The target is a DUF2849 domain-containing protein from Neokomagataea.

Target sequence: MKRALRVGAGEGVVITANRLLDGAIVWLAADDIWLTRMQRANVFEPEAAVERVSALQSRAQSDGVVGIYEIAVRPEETGPMPVTMRERIRAFGPTVHPQFAYTAQEGVGA

Starting nanobody, numbered sequentially along the chain: QVKLEESGGGSVQAGGSLRLSCAASGHISDTYIMGWFRQVPGKEREGVARILSVNGLTWYADSVRDRFTISQDNAKNTVYLQMNSLKLEDTAIYYCTLVPLSDHPHGPFKNVWGQGTQVTVSS

A model of the two together, with the target as the first chain:
Amino acid sequence: MKRALRVGAGEGVVITANRLLDGAIVWLAADDIWLTRMQRANVFEPEAAVERVSALQSRAQSDGVVGIYEIAVRPEETGPMPVTMRERIRAFGPTVHPQFAYTAQEGVGA
Amino acid sequence: QVKLEESGGGSVQAGGSLRLSCAASGHISDTYIMGWFRQVPGKEREGVARILSVNGLTWYADSVRDRFTISQDNAKNTVYLQMNSLKLEDTAIYYCTLVPLSDHPHGPFKNVWGQGTQVTVSS
Repeated sequence: MKRALRVGAGEGVVITANRLLDGAIVWLAADDIWLTRMQRANVFEPEAAVERVSALQSRAQSDGVVGIYEIAVRPEETGPMPVTMRERIRAFGPTVHPQFAYTAQEGVGA
Repeated sequence: QVKLEESGGGSVQAGGSLRLSCAASGHISDTYIMGWFRQVPGKEREGVARILSVNGLTWYADSVRDRFTISQDNAKNTVYLQMNSLKLEDTAIYYCTLVPLSDHPHGPFKNVWGQGTQVTVSS
């Protein structure tokens, strides 16, 4: 897996993975609990996130997760918001059904 | 599109063994999770065993740990579930599933479920 994370001023980092049981997208919350909603994801400083991701790799089997990586987020009133369109779609949709993906959103990222 | 071909189900006496197979074909990502869920009619489905294609990391439900073993043949995109010491409560429909993972987290690959294979354990 290739990681190329840029974190801008005022941005933080959340840690995400897939649950091995069913492939569900999960985010690391406080107390190292994996949740299926990112609103309560723990937001890290970039260096702390790198250390935490490294430690979490050794726990992957017992936590039942795969593909642990960090993403950049902005703080917002409703919770952390992923910076990239790719990660916004992963977190909020449009869905796990690609035929419902918003082709109009391609203009937003241009 | 991805297709799953399941085989190996059937009837067996308690204490016996069965081996399930599931072969994936079609457009699959380089990295995926395969394995089985099972469902007793009228109950929620539950995970049984899972394996990550790239490195063989496994997960087992507590109820089957040490009795079931999942393995893979990556050249054939096939997973196997060896079920030993079968119990009456292992009777269920077993569904092979594939969950694609990739370097592109929102690629075109979809979660896939097989048609299900009946496993019946009798005393």

All structures and outcomes described here are computational predictions, and none has been tested experimentally.

## Variant 1: N111Q

N111Q lengthened an amide side chain in the binder's CDR3. The starting design could not be placed reliably on the target, so N111 had no known partners. Predicted affinity was lower. The variant's placement was also uncertain, leaving no structural explanation.

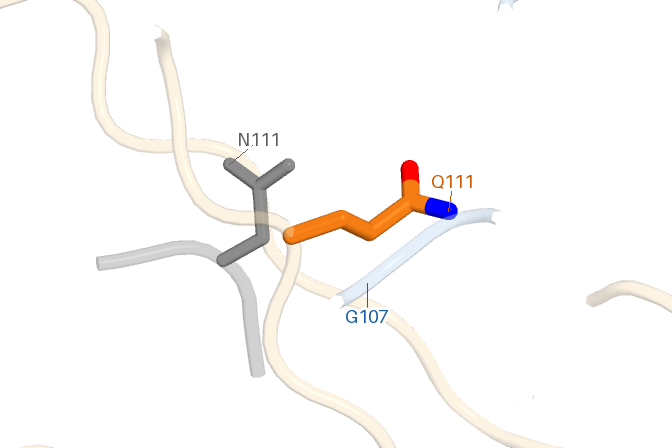
N111Q near target G107, with the old side chain in gray, the new one in orange and target residues in blue. Here and below, any dashes link polar atoms that lie close in one sampled model; the description keeps to bonds found in a majority of the models.

## Variant 2: L52R

In CDR2 of the starting design, L52R exchanged a leucine with no assignable contacts for a long, positively charged arginine. The replacement was predicted to be harmful. No dependable binding mode emerged to show why.

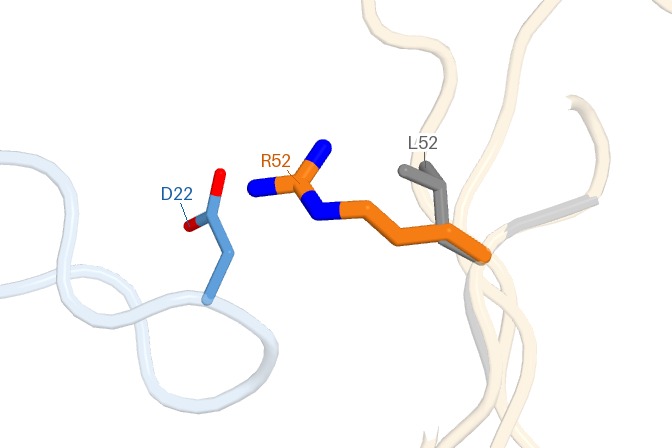
L52R near target D22.

## Variant 3: P105G/G107Y

P105G/G107Y removed a rigid proline from CDR3 and added an aromatic ring two positions along, again in the unplaced starting design. The modelled interaction became much stronger, and this variant became the parent.

The binder now had a defined position, with Y107 lying against target I89 and R90, and G105 grazing target N18 and R90. A tyrosine ring can cover both a hydrophobic side chain and the flat end of an arginine, while glycine may have let the loop bend into place. Neither replacement was tested alone, so the credit belongs to the pair.

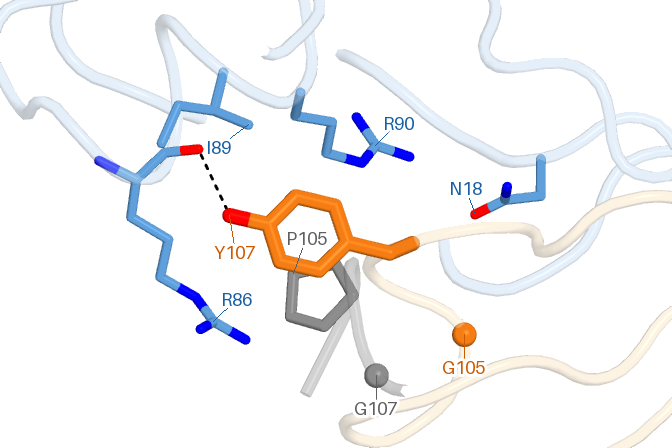
P105G/G107Y with target N18, R86, I89 and R90.

## Variant 4: I33L

The parent's I33, in CDR1, rested against target L20, and I33L swapped it for its isomer. Predicted affinity fell sharply, and the binder lost its defined position. Leucine is similarly hydrophobic but branches farther from the backbone, so this contact probably depends on shape.

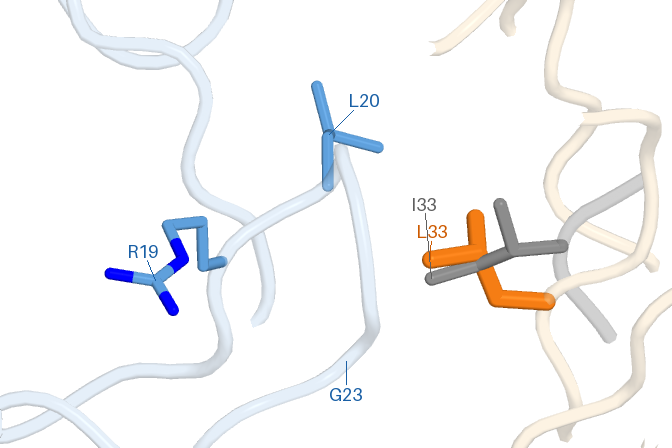
I33L with target R19, L20 and G23.

## Variant 5: D103L/Y107S

D103L/Y107S altered two CDR3 contacts: D103 lay against target R86 and formed a salt bridge with it, while Y107 covered target I89 and R90. The modelled interaction weakened.

The binder shifted, and neither new residue kept a consistent contact. Leucine cannot pair with a charge and serine offers far less surface than tyrosine, but their separate costs are unknown.

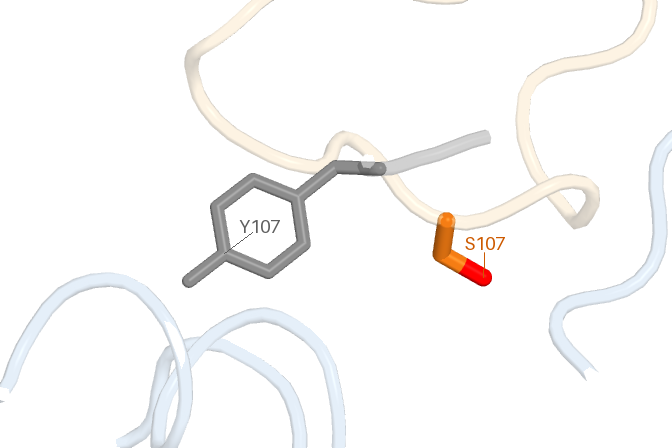
Y107S, with no target residue close enough to be drawn.

## Variant 6: R50K

Binder R50, in CDR2, pressed against target L20 and L21 and hydrogen-bonded to their backbone. R50K kept the positive charge but changed the group carrying it. This was predicted to be very harmful, and no reliable placement remained. Arginine's broad guanidinium group can donate hydrogen bonds in several directions, an arrangement that lysine's shorter side chain and single amine probably could not reproduce.

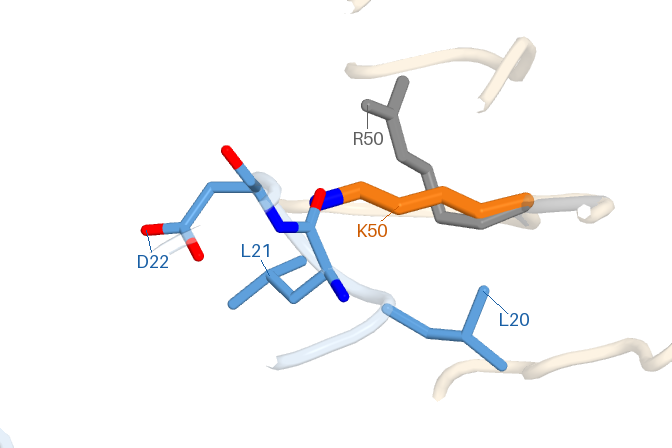
R50K laid onto the parent's pose, with target L20, L21 and D22.

## Variant 7: D103E

D103E added a methylene to the binder aspartate that paired with target R86. Predicted affinity was essentially unchanged, and the parent was retained. E103 made no lasting contact with the target, which suggests that the salt bridge was not essential in this parent.

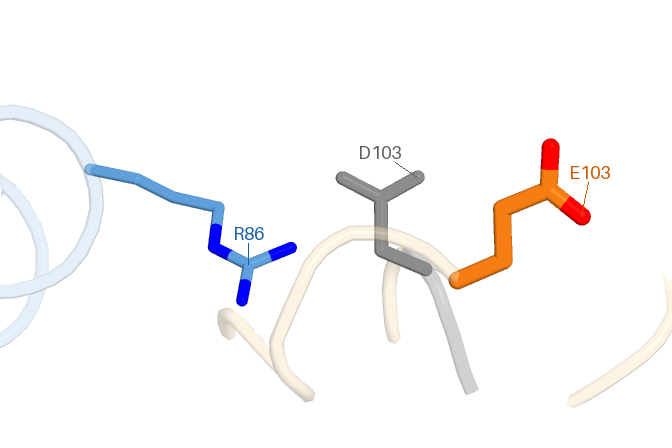
D103E with target R86.

## Variant 8: G105D/Y107W

G105D/Y107W put an acid where the binder's glycine brushed target N18 and R90, and a larger ring where its tyrosine met target I89 and R90. The modelled interaction was far weaker, with no settled binding mode. Aspartate may have restricted the loop, or tryptophan may have been too bulky; the pair does not distinguish these possibilities.

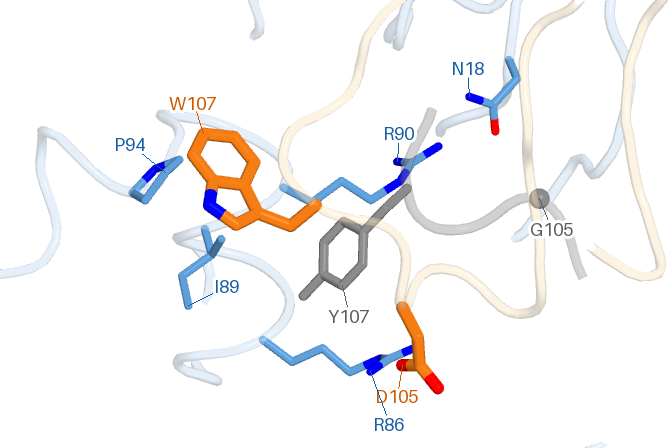
G105D/Y107W laid onto the parent's pose, with target N18, R86, I89, R90 and P94.

## Variant 9: R50E/V99T

R50E/V99T reversed the charge of the binder residue that bonded to the backbone of target L20 and L21, and added polarity at CDR3's V99, which lightly touched target D22 and G23. Predicted affinity was much lower, and the binder's position became uncertain. Glutamate cannot donate hydrogen bonds as arginine does and might be repelled by target D22, although V99T could also have contributed.

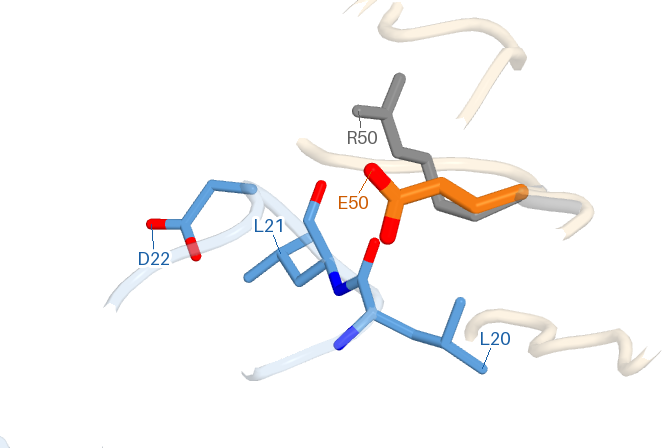
R50E laid onto the parent's pose, with target L20, L21 and D22.

## Variant 10: I33W/G105R

I33W/G105R enlarged two binder residues, the isoleucine against target L20 and the glycine skimming target N18 and R90. Together they were predicted to be severely harmful, leaving no trustworthy placement. Tryptophan may have crowded a site that had not even accepted leucine, and arginine would have brought positive charge near target R90.

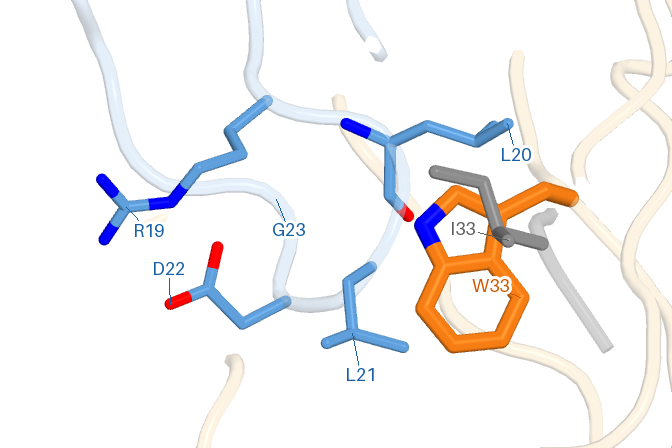
I33W with target R19, L20, L21, D22 and G23.

## Variant 11: L52H

L52H introduced a polar ring in CDR2, where the parent's leucine leaned on target V66. The modelled interaction strengthened, and this variant became the new parent.

H52 still contacted target V66, while binder L57 lost its contact with target L20. The compact, flat histidine may have suited this spot better than leucine, but the contacts alone do not explain the gain.

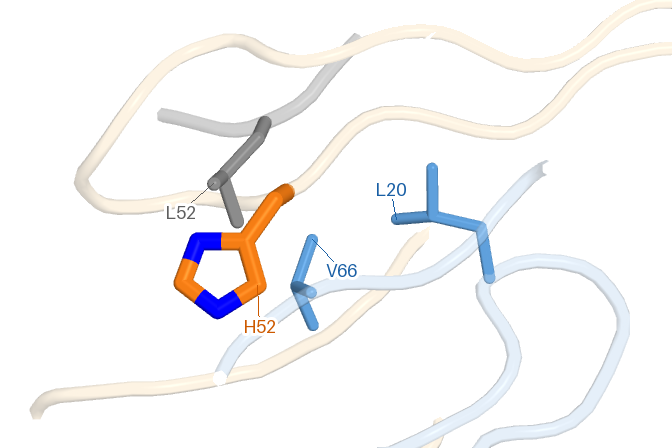
L52H with target L20 and V66.

## Variant 12: T58G/G105Y

Binder T58, in CDR2, hydrogen-bonded to target Q61, including through the backbone, and binder G105 just reached target N18. T58G/G105Y removed one side chain and added a large one. Predicted affinity dropped steeply, and the binder could no longer be placed reliably. Glycine may have loosened the link to Q61, or tyrosine may have distorted CDR3.

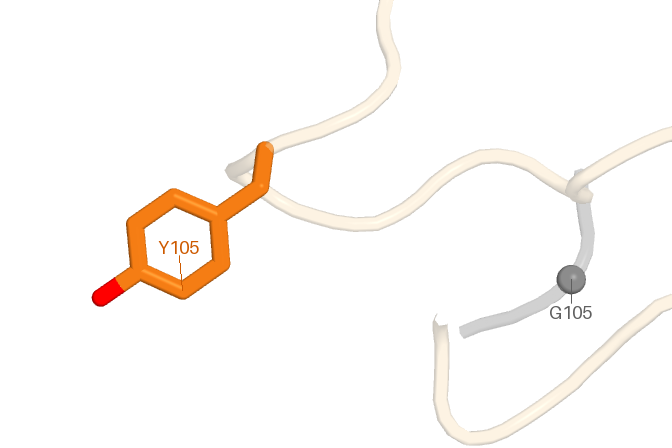
G105Y laid onto the parent's pose, with no target residue close enough to be drawn.

## Variant 13: K110R

K110R preserved the charge of a CDR3 lysine that had no persistent contact with the target. The modelled interaction got weaker. R110 found no steady partner either, although binder L57 gained contacts with target L20 and A60. Those additions do not account for the decline, and they show that extra contacts need not mean a better design.

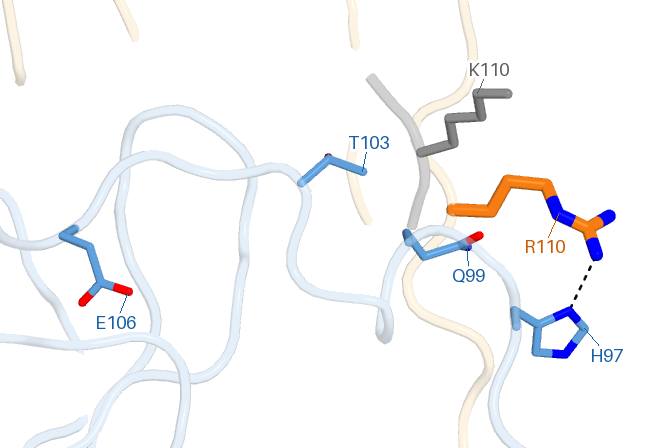
K110R with target H97, Q99, T103 and E106.

## Variant 14: R50K

R50K was tried again, now in the parent carrying H52, where R50 still lay against target L20 and L21 and bonded to their backbone. Predicted affinity was again far lower, and the defined binding mode disappeared. The same result in two backgrounds supports the inference that charge alone is insufficient here.

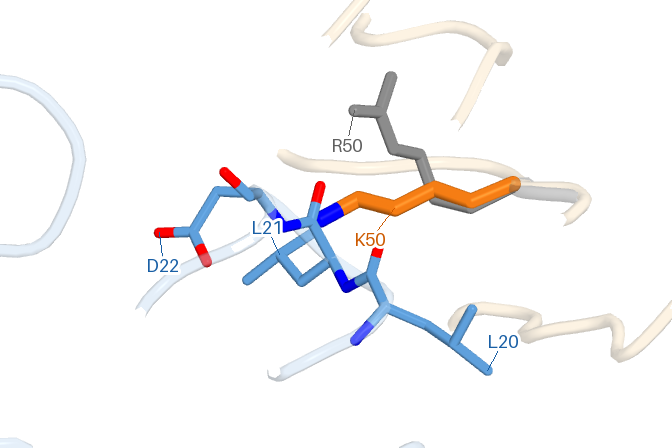
R50K laid onto the H52 parent's pose, with target L20, L21 and D22.

## Variant 15: V99I

V99I added one carbon to the binder valine that grazed target D22 and G23. The replacement was predicted to be very harmful, and the placement became unreliable. A light contact does not guarantee spare room: isoleucine may have crowded the target loop or the binder's own neighboring residues.

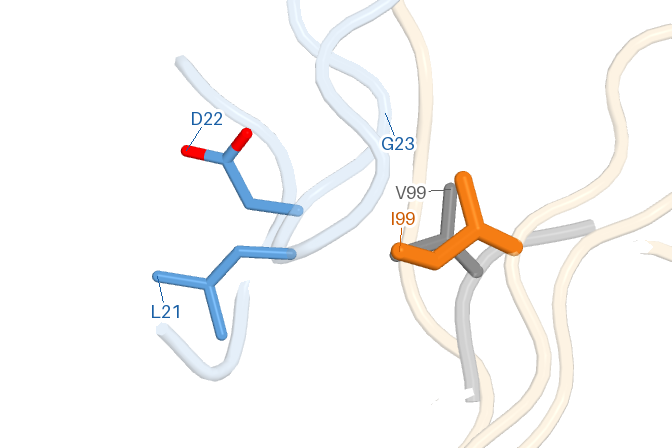
V99I with target L21, D22 and G23.

## Variant 16: K110S

K110S shortened and neutralized the CDR3 lysine that lacked a steady target partner. The modelled interaction became much weaker.

S110 also had no stable contact, but the interface changed elsewhere. Binder V99, L101 and Y107 settled against target G23, N18 and G93, respectively. Meanwhile, binder T58 lost a hydrogen bond to target Q61, D103 its salt bridge to target R86, and H106 its contact with target Y69. Since arginine had also fared worse, lysine may specifically help to maintain the shape of CDR3.

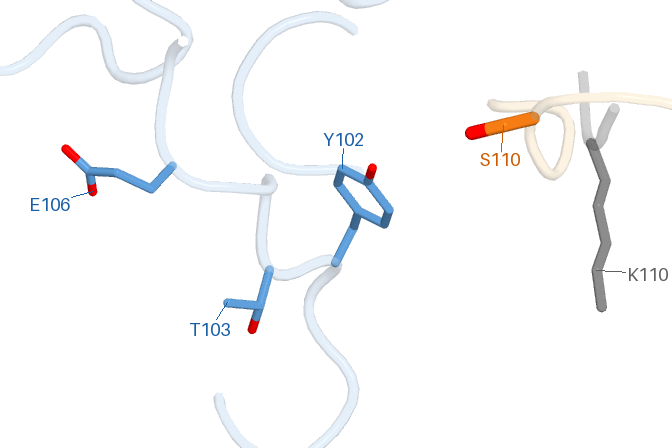
K110S with target Y102, T103 and E106.

## Variant 17: R50I

R50I put a purely hydrophobic side chain in place of the binder arginine that engaged target L20 and L21. Predicted affinity was greatly reduced, with no dependable placement. Isoleucine might seem a natural partner for two leucines, but it is shorter than arginine and its side chain cannot hydrogen-bond to their backbone, which probably mattered more.

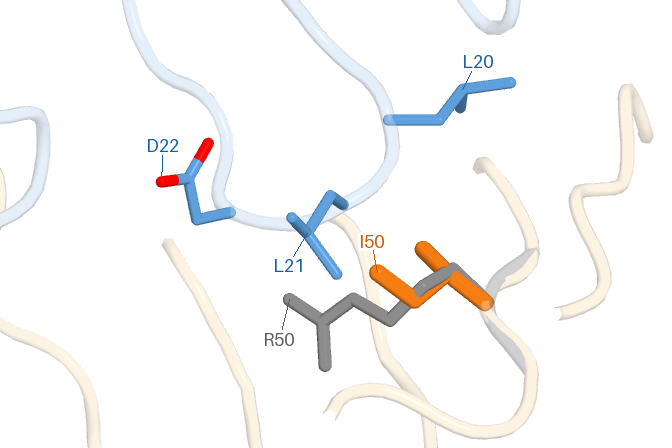
R50I laid onto the parent's pose, with target L20, L21 and D22.

## Variant 18: F109Q

F109Q replaced a CDR3 phenylalanine, which made no regular contact with the target, with polar glutamine. This was predicted to be helpful, and the variant became the parent. Q109 had no steady partner either, so the contacts offer no explanation. Glutamine may have suited an exposed position or favored a useful loop shape.

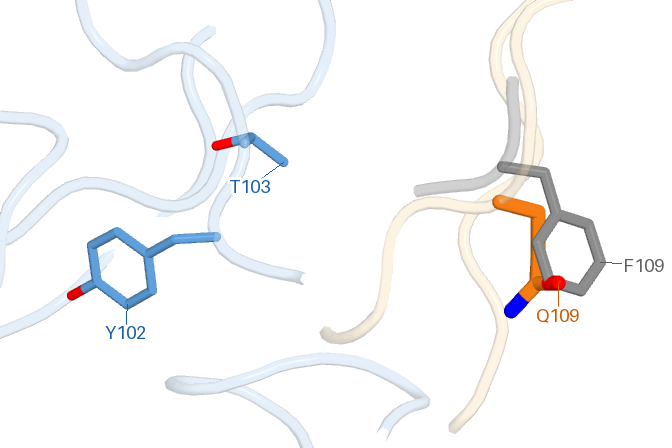
F109Q with target Y102 and T103.

## Variant 19: I33Y/H52Y

I33Y/H52Y placed tyrosines where the binder's isoleucine met target L20 and its histidine met target V66. The modelled interaction weakened greatly, and the binder lost its defined position. Either ring could have been too large, though the result fits the other signs of a shape-sensitive site at binder position 33.

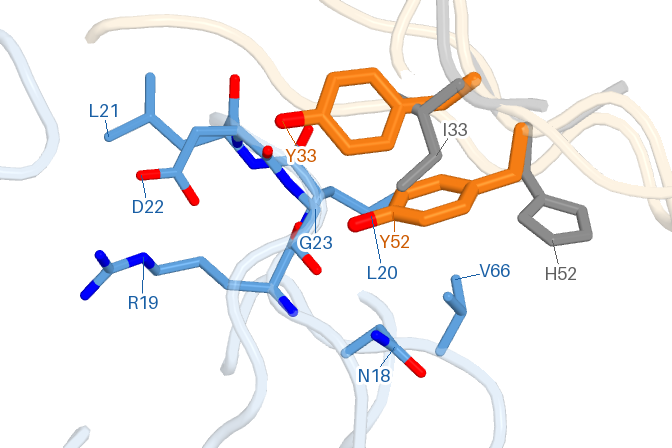
I33Y/H52Y laid onto the parent's pose, with target N18, R19, L20, L21, D22, G23 and V66.

## The resulting design

Variant 18 was the best overall, carrying L52H/P105G/G107Y/F109Q. Its predicted affinity was far higher than that of the starting design, and its interface was modelled with confidence.

Its sequence: QVKLEESGGGSVQAGGSLRLSCAASGHISDTYIMGWFRQVPGKEREGVARIHSVNGLTWYADSVRDRFTISQDNAKNTVYLQMNSLKLEDTAIYYCTLVPLSDHGHYPQKNVWGQGTQVTVSS

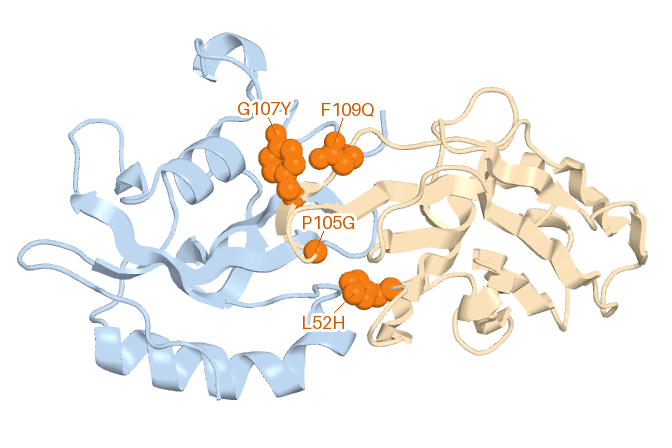
The whole final complex, with the target in pale blue, the binder in pale orange and side chains that differ from the start as orange spheres.

## What the predictions favor

The modelled interface centered on the target's L20 and L21 loop. Binder I33 touched L20, framework F37 touched L21, and W59 and R50 touched both. The predictions favor hydrophobic surface around these leucines, with isoleucine at binder position 33 and arginine at 50 to bond to their backbone. Nearby, they favor histidine over leucine at binder position 52, against target V66. Binder L57 met target Q61 and V66, and T58 hydrogen-bonded to Q61.

In CDR3, the predictions favor glycine at 105 together with tyrosine at 107, which lay against target R90. Binder H106 contacted target Y69 and R90, with a backbone hydrogen bond to R90, and P108 rested on target G23 and I25. Binder D103 paired with target R86, although glutamate was tolerated without that bridge. Binder F37, L57, W59, H106 and P108 were never varied, so their importance is inferred from contacts alone.

The predictions argue against replacing binder R50 or I33, even conservatively, and against enlarging V99. Side chains at binder position 105 are also suspect, though they were only tested in pairs of replacements. Finally, the predictions favor glutamine at binder position 109 and lysine at 110, even though neither made a steady contact with the target.